Engineer: The target is a DUF5334 family protein from Desulfovibrionaceae: MRNMLLAMVMVIFWGGVAHAWSGYDQERGADVEIDKGNLVRPGETIEIYDYSDGQYKDVDVEDVRATRYGVEVEVYDGDAGEYRVLEMED

The starting design is a 91-residue minibinder: ESALEERFAEEKPGVLRFMLKQMIKSGEADDPEETAAILRKDMLILAQRRLKKIKDPEERAAFIRVYERFEASFDEKFDKIREEVLAELAQ

In silico complex, binder last:
Amino acid sequence: MRNMLLAMVMVIFWGGVAHAWSGYDQERGADVEIDKGNLVRPGETIEIYDYSDGQYKDVDVEDVRATRYGVEVEVYDGDAGEYRVLEMED
Amino acid sequence: ESALEERFAEEKPGVLRFMLKQMIKSGEADDPEETAAILRKDMLILAQRRLKKIKDPEERAAFIRVYERFEASFDEKFDKIREEVLAELAQ
Repeated sequence: MRNMLLAMVMVIFWGGVAHAWSGYDQERGADVEIDKGNLVRPGETIEIYDYSDGQYKDVDVEDVRATRYGVEVEVYDGDAGEYRVLEMED
Repeated sequence: ESALEERFAEEKPGVLRFMLKQMIKSGEADDPEETAAILRKDMLILAQRRLKKIKDPEERAAFIRVYERFEASFDEKFDKIREEVLAELAQ
């Protein structure tokens, strides 16, 4: 019981690390990561880690598209003032 | 025209699967009926946003026909995809 509670606290404390969704921004030539605590849904603002500049930033989910090769998420990056397309890993 | 519909038809189940899988992995999908209602609304929002970007009348019509067919069978598709995702994650 006590050990399970401690494990739950540790998972909550580290919850952003365990289940990152990996993606790639081809235009910038860099990976991005979306932590488990972010759900990619239309109208949601999500936090990404952007390997192009090594920064966390908030982006707004605009569209989610799927092809036979994978899923593309279109986001608006308010810091850059532009839309970006993230090719999500399966 | 048939090629356009085929292209659009491949997208809808894939988007639903992606969104459902992330909700299940995040522990946000405990109630199947509530989850289906959430995703049905999300799929509508995505369709509306995509349709605003499609200018060609033939493409718009094809997109609408595909969306309407998808929506008409949403519960069946949701249940099937949910079973598939749960089986995949149980491995």

How does it sit?

Analyst: Every structure and binding effect here is a computed prediction, not a measurement. On the binder's first helix, Val15 and Phe18 rest against target strands around Val64, while Gln22 meets the target loop at Leu39 and Val40. On its second helix, Asp42 pairs with target Arg41, Ile45 and Leu46 lie against target Pro42, and Arg49 and Lys53 reach acidic strand residues.

Engineer: How would Q22E change the interaction with the target?

Analyst: It is predicted to weaken it greatly. Binder Gln22 nestles against target Trp21, Leu39 and Val40 and hydrogen-bonds to Val40's backbone. Glutamate has a similar shape but loses the amide donor and brings charge into greasy surroundings, which may explain why the mutant finds no reliable pose.

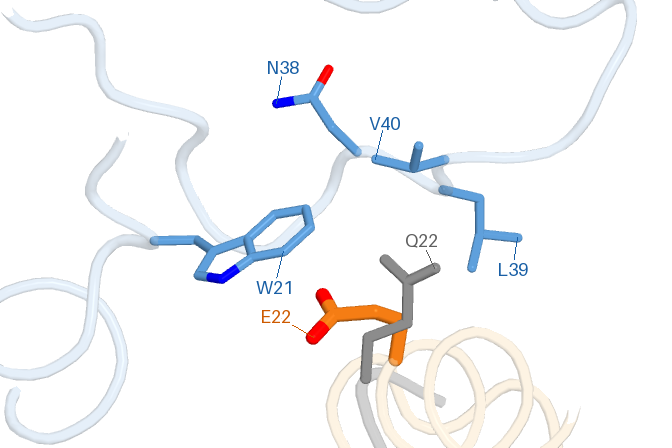
Q22E beside target Trp21, Leu39 and Val40, with the old side chain gray, the new one orange and target residues blue. These views use one predicted model apiece and draw its polar contacts as dashes; the text follows the consensus of the predictions, so the two can differ.

Engineer: Summarise the binding consequence of E11Q.

Analyst: Sharply reduced binding is predicted, with no dependable placement. Binder Glu11 only grazes target Ala66, so its contacts don't explain the loss, though its charge may matter.

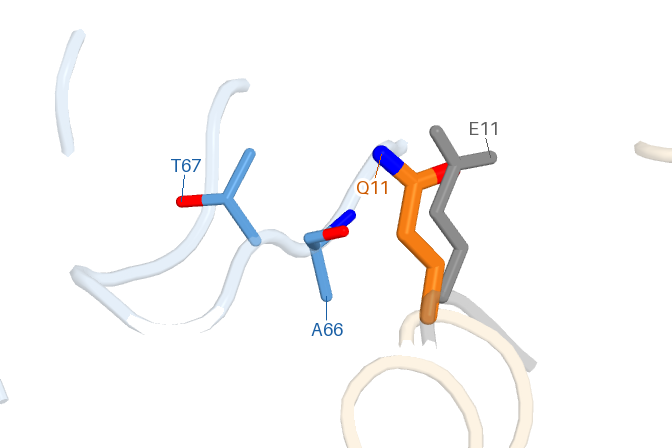
E11Q, overlaid on the baseline pose, near target Ala66 and Thr67.

Engineer: Would one expect the V15T, K25E and I45F mutant to bind less well than the baseline?

Analyst: No, comparable binding is expected. Binder Val15 lies against target Val64, Arg65 and Ala66; threonine instead hydrogen-bonds to Ala66's backbone. Phe45 keeps isoleucine's contact with target Pro42, and position 25 stays off the interface. Binder Arg49 gains a salt bridge to target Glu74, but some first-helix packing disappears and binder Arg50 nears the similarly charged target Arg65. Gains and losses may cancel, and the baseline stands.

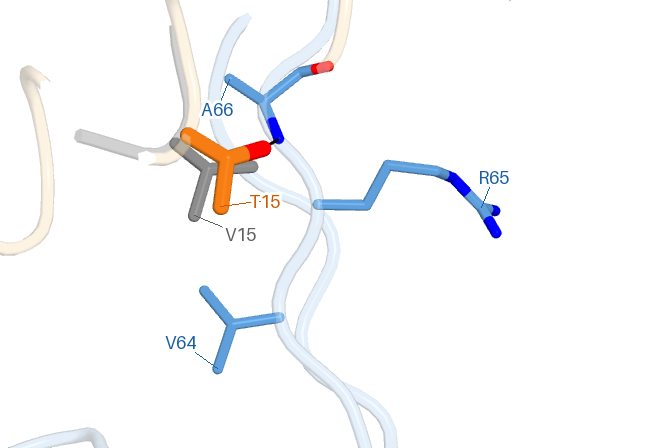
V15T beside target Val64, Arg65 and Ala66.

Engineer: Do K12Q and M19L make this a better binder?

Analyst: Yes, by prediction, and this becomes the baseline. Position 12 has no lasting target contact either way. Binder Met19 leans on target Arg41, whereas leucine just brushes Val40. Binder Lys53 gains a salt bridge to target Asp63, while binder Asp42 loses its packing against Arg41. A small shift in seating may help, but neither substitution can take the credit alone.

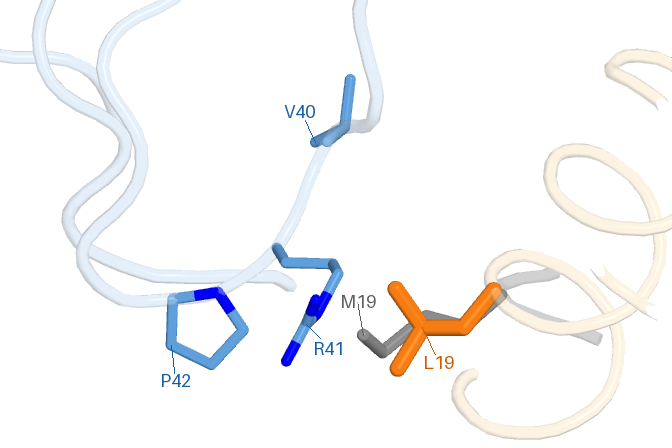
M19L beside target Val40, Arg41 and Pro42.

Engineer: Classify E28D with I38F as affinity-enhancing, affinity-reducing or neutral.

Analyst: Strongly affinity-reducing in the prediction, with the pose left uncertain. Binder Glu28 reaches from a loop to target Leu39, and aspartate may fall short. Binder Ile38 hardly meets target Arg41, but a ring there could crowd its neighbours.

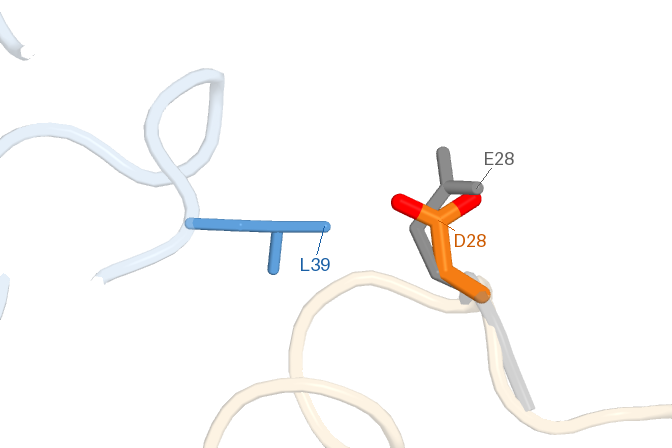
E28D, overlaid on the baseline pose, near target Leu39.

Engineer: Is F18E with L19V likely to strengthen binding?

Analyst: No, it is predicted to weaken it severely, and no convincing complex forms. Binder Phe18 covers target Val40, Val64, Val71, Val73 and Met88, a hydrophobic patch ill suited to a carboxylate. That seems likelier to matter than shortening Leu19, which only skims Val40.

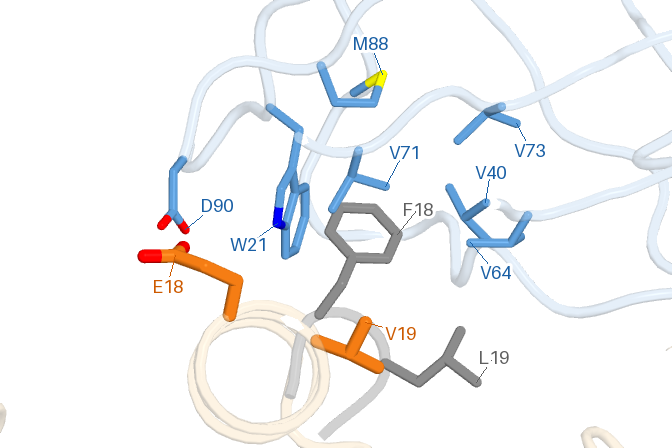
F18E and L19V, overlaid on the baseline pose, near target Val40, Val64 and Val71.

Engineer: How would I38A with D42N change the interaction?

Analyst: The model has it weakening greatly, without a settled pose. Binder Asp42 forms a salt bridge with target Arg41 and rests on Pro42. Asparagine removes the charge, while alanine strips bulk from position 38. Either could contribute.

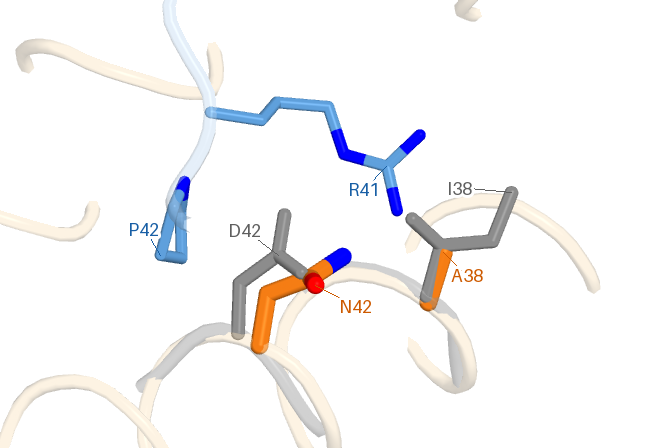
D42N and I38A, overlaid on the baseline pose, near target Arg41 and Pro42.

Engineer: What is the binding consequence of F18M with I38V?

Analyst: Much reduced binding is expected, and placement becomes unreliable. Both substitutions stay hydrophobic, but flexible methionine may cover the target's valine patch less well than Phe18's ring. Valine also trims position 38, so the cause is unresolved.

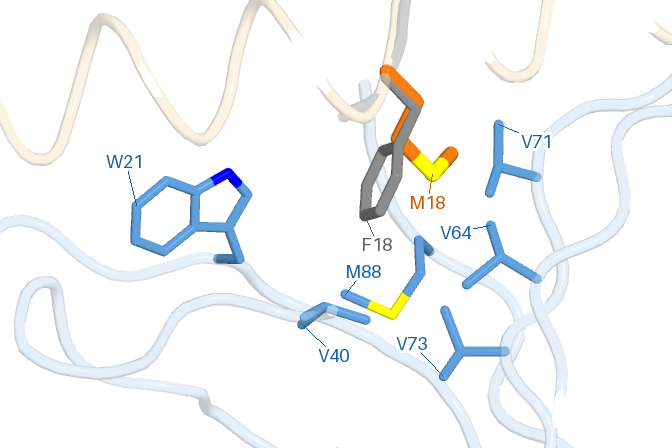
F18M, overlaid on the baseline pose, near target Val40, Val64, Val71 and Met88.

Engineer: Is the D42W mutant predicted to bind less well than the baseline?

Analyst: Yes, far weaker binding is predicted, with no trustworthy pose. Tryptophan gives up the salt bridge to target Arg41 and puts a large ring beside Pro42. The site apparently suits a small acid.

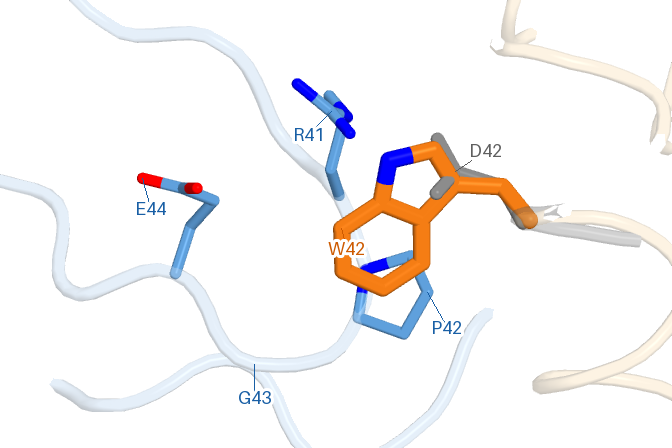
D42W, overlaid on the baseline pose, near target Arg41 and Pro42.

Engineer: Do G14A, K21R and Q22R improve the binder?

Analyst: No, they give a much worse one in the prediction, lacking a clear pose. Binder Gly14 sits lightly by target Ala66 and Val71, where a methyl might intrude. Arg21 could preserve lysine's pairing with target Asp90. Arg22 puts a long, charged chain in glutamine's niche by target Val40, a plausible but unisolated cause.

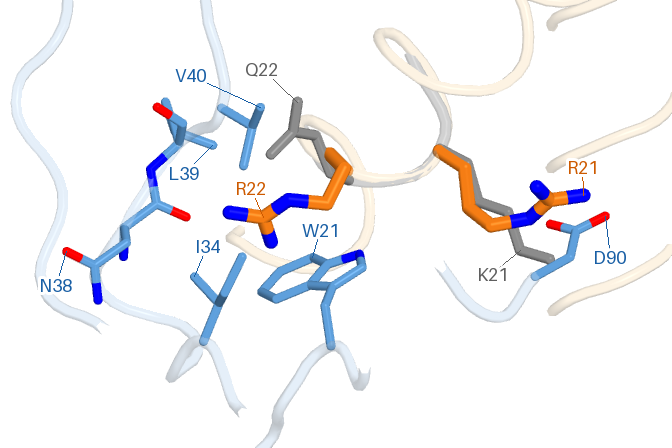
Q22R and K21R, overlaid on the baseline pose, near target Trp21, Val40 and Asp90.

Engineer: How would you classify D42I, R49N and A90Y together?

Analyst: Heavily affinity-reducing, as computed, with docking uncertain. Ile42 cannot pair with target Arg41, and Asn49 may be too short for arginine's hydrogen bond to the backbone of target Glu62. Binder Ala90, on the third helix, has no regular target contact.

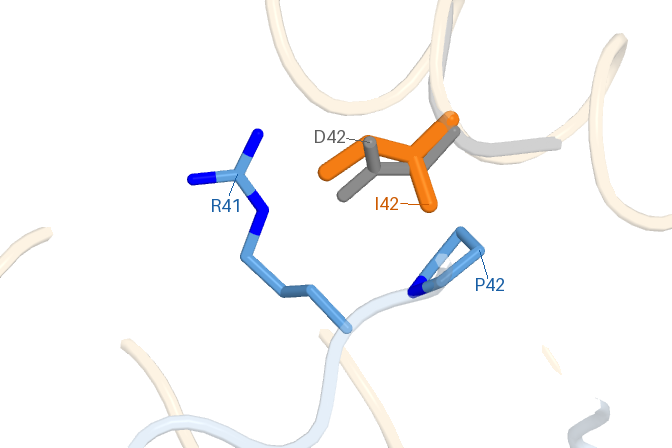
D42I, overlaid on the baseline pose, near target Arg41 and Pro42.

Engineer: Is I38Y likely to strengthen binding?

Analyst: No, it is expected to weaken it greatly, leaving no firm pose. Binder Ile38's faint contact with target Arg41 doesn't explain that. Perhaps isoleucine's particular shape supports the binder's own packing.

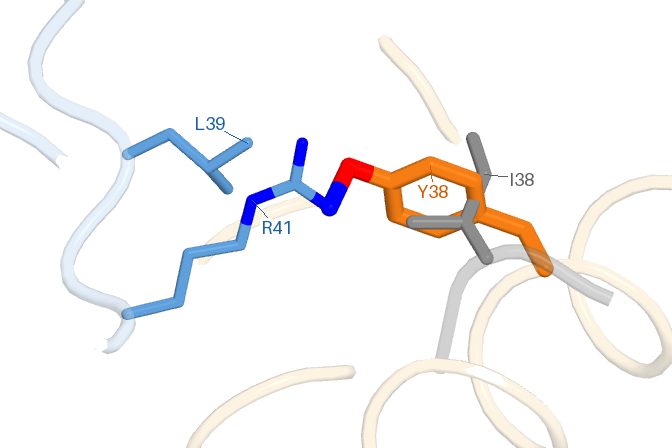
I38Y near target Leu39 and Arg41.

Engineer: How would V15T alone change the interaction?

Analyst: It is predicted to strengthen it, and it joins the baseline. Threonine keeps valine's branched shape but trades packing on target Val64, Arg65 and Ala66 for a hydrogen bond to Ala66's backbone, presumably through its hydroxyl. Binder Glu11 gains a salt bridge to target Arg65, and Leu19 settles on target Arg41. Binder Phe18 shifts from target Val73 and Met88 to Trp21, which Gln22 releases. The earlier neutral mutant carrying Thr15 had other substitutions and a different baseline, which may have masked the benefit.

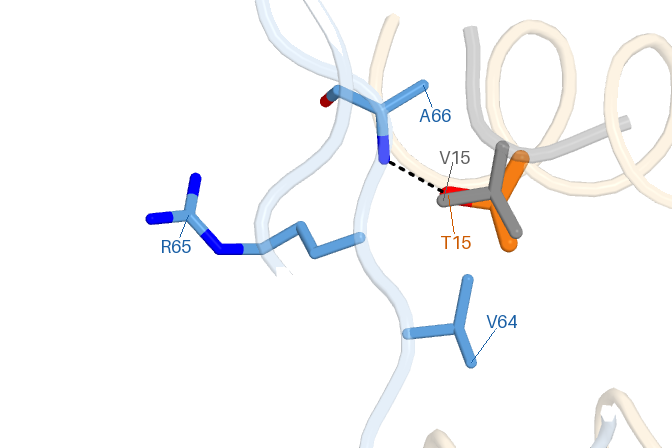
V15T beside target Val64, Arg65 and Ala66.

Engineer: Summarise the effect of E11D with I38P.

Analyst: Greatly reduced binding is predicted, with no stable placement. Aspartate may not reach target Arg65 as binder Glu11 now does, and proline could distort the binder's second helix.

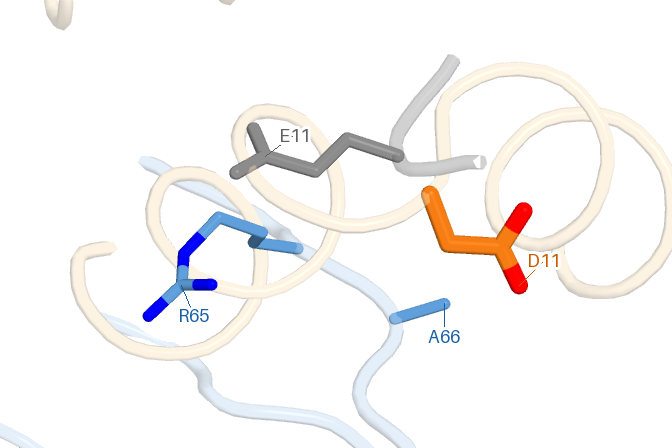
E11D, overlaid on the baseline pose, near target Arg65 and Ala66.

Engineer: Is D42E with R50F expected to bind less well than the baseline?

Analyst: Yes, much weaker binding is predicted, and the pose is doubtful. Glu42 keeps its charge, but extra length may misalign it with target Arg41. Phe50 removes a positive charge near target Arg65, yet may also forfeit Arg50's packing against that residue.

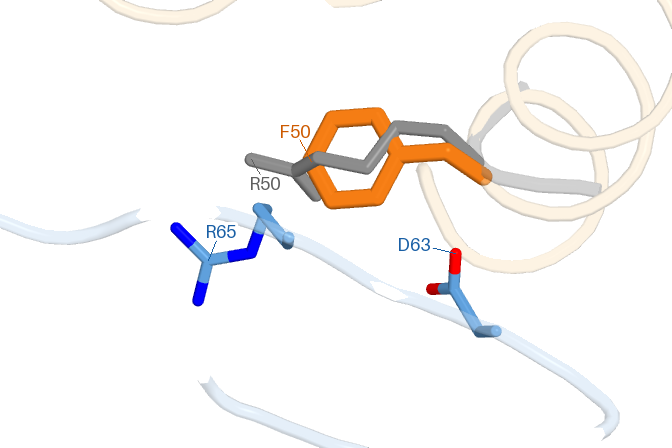
R50F, overlaid on the baseline pose, near target Asp63 and Arg65.

Engineer: Do T15G, F18S and D42S make a better binder?

Analyst: No, a far worse one is predicted, with no credible complex. They remove the hydroxyl by target Ala66, the ring against target Trp21, Val64 and Val71, and the charge facing target Arg41. Their shares can't be separated.

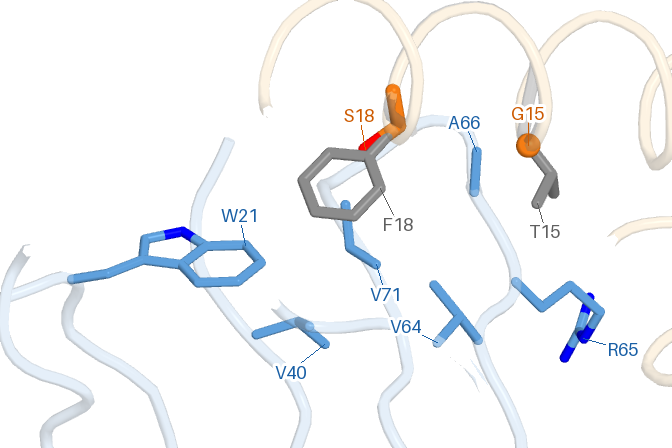
F18S and T15G, overlaid on the baseline pose, near target Trp21, Val64, Ala66 and Val71.

Engineer: Classify F18Y with R50M.

Analyst: Strongly affinity-reducing in the model, without a definite pose. Tyrosine keeps the ring but may bury a hydroxyl in the target's hydrophobic patch. Met50 removes the like charge beside target Arg65, but any relief fails to carry this mutant.

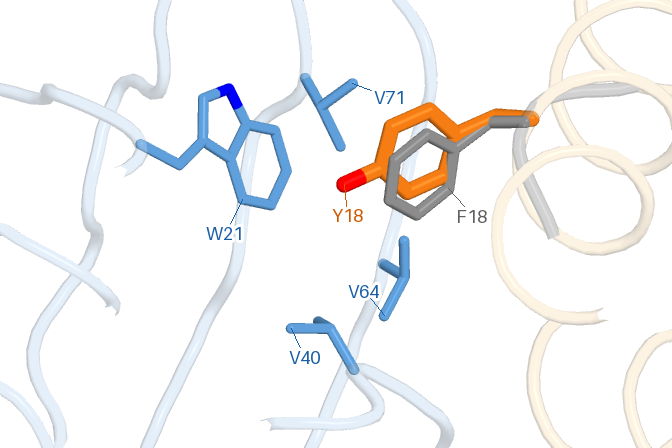
F18Y, overlaid on the baseline pose, near target Trp21, Val40, Val64 and Val71.

Engineer: Are P13R, S26L and I45F likely to strengthen binding?

Analyst: Yes, they are predicted to, and all are kept. Binder Ser26 scarcely reaches target Leu39, while leucine lies against both Gly37 and Leu39. Phe45 stays on target Pro42. Position 13 stays clear of the target, though replacing proline may steady the first helix. Binder Arg49 swaps its salt bridge with target Glu62 for Asp63 and Glu74, and Leu46 leaves target Val64. The added hydrophobic contact is a plausible contributor, but no substitution is isolated.

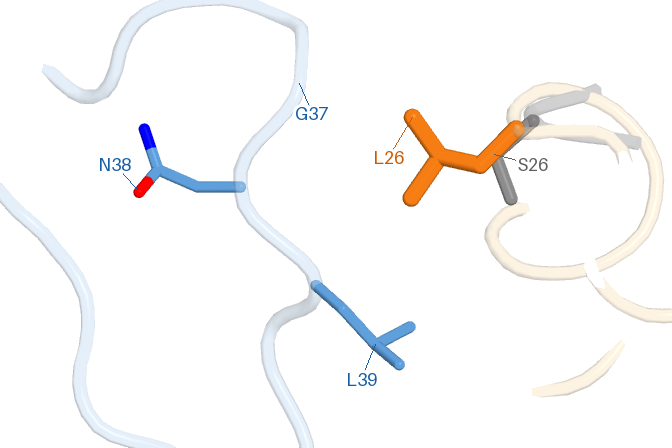
S26L beside target Gly37, Asn38 and Leu39.

Engineer: Which design is best overall?

Analyst: The one carrying K12Q, P13R, V15T, M19L, S26L and I45F, predicted to bind far better than the start, with a confidently modelled interface: ESALEERFAEEQRGTLRFLLKQMIKLGEADDPEETAAILRKDMLFLAQRRLKKIKDPEERAAFIRVYERFEASFDEKFDKIREEVLAELAQ

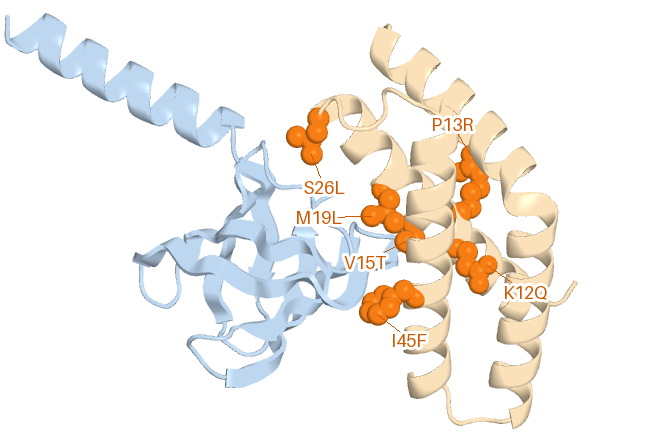
The final complex, with the target pale blue, the binder pale orange and side chains differing from the start as orange spheres.

Engineer: What does this target want from a binder?

Analyst: The predictions favor hydrophobic cover flanked by well-placed polar groups. Binder Phe18 covers target Trp21, Val64 and Val71, Leu19 rests on Arg41, Leu26 meets Leu39, and Phe45 and Leu46 lie against Pro42. Neutral hydrogen bonders, Thr15 and Gln22, engage the target's backbone at Ala66 and Val40. Binder Glu11 and Asp42 pair with target Arg65 and Arg41, while binder Arg49 and Lys53 face target Asp63 and Glu74.

The clearest things to avoid are charge at binder position 22, neutralising Glu11, and bulky aromatics at 38 or 42. Every mutant replacing Phe18 or Arg50 also fares badly, though always alongside other substitutions. Even positions with little direct contact, such as Ile38, appear worth preserving.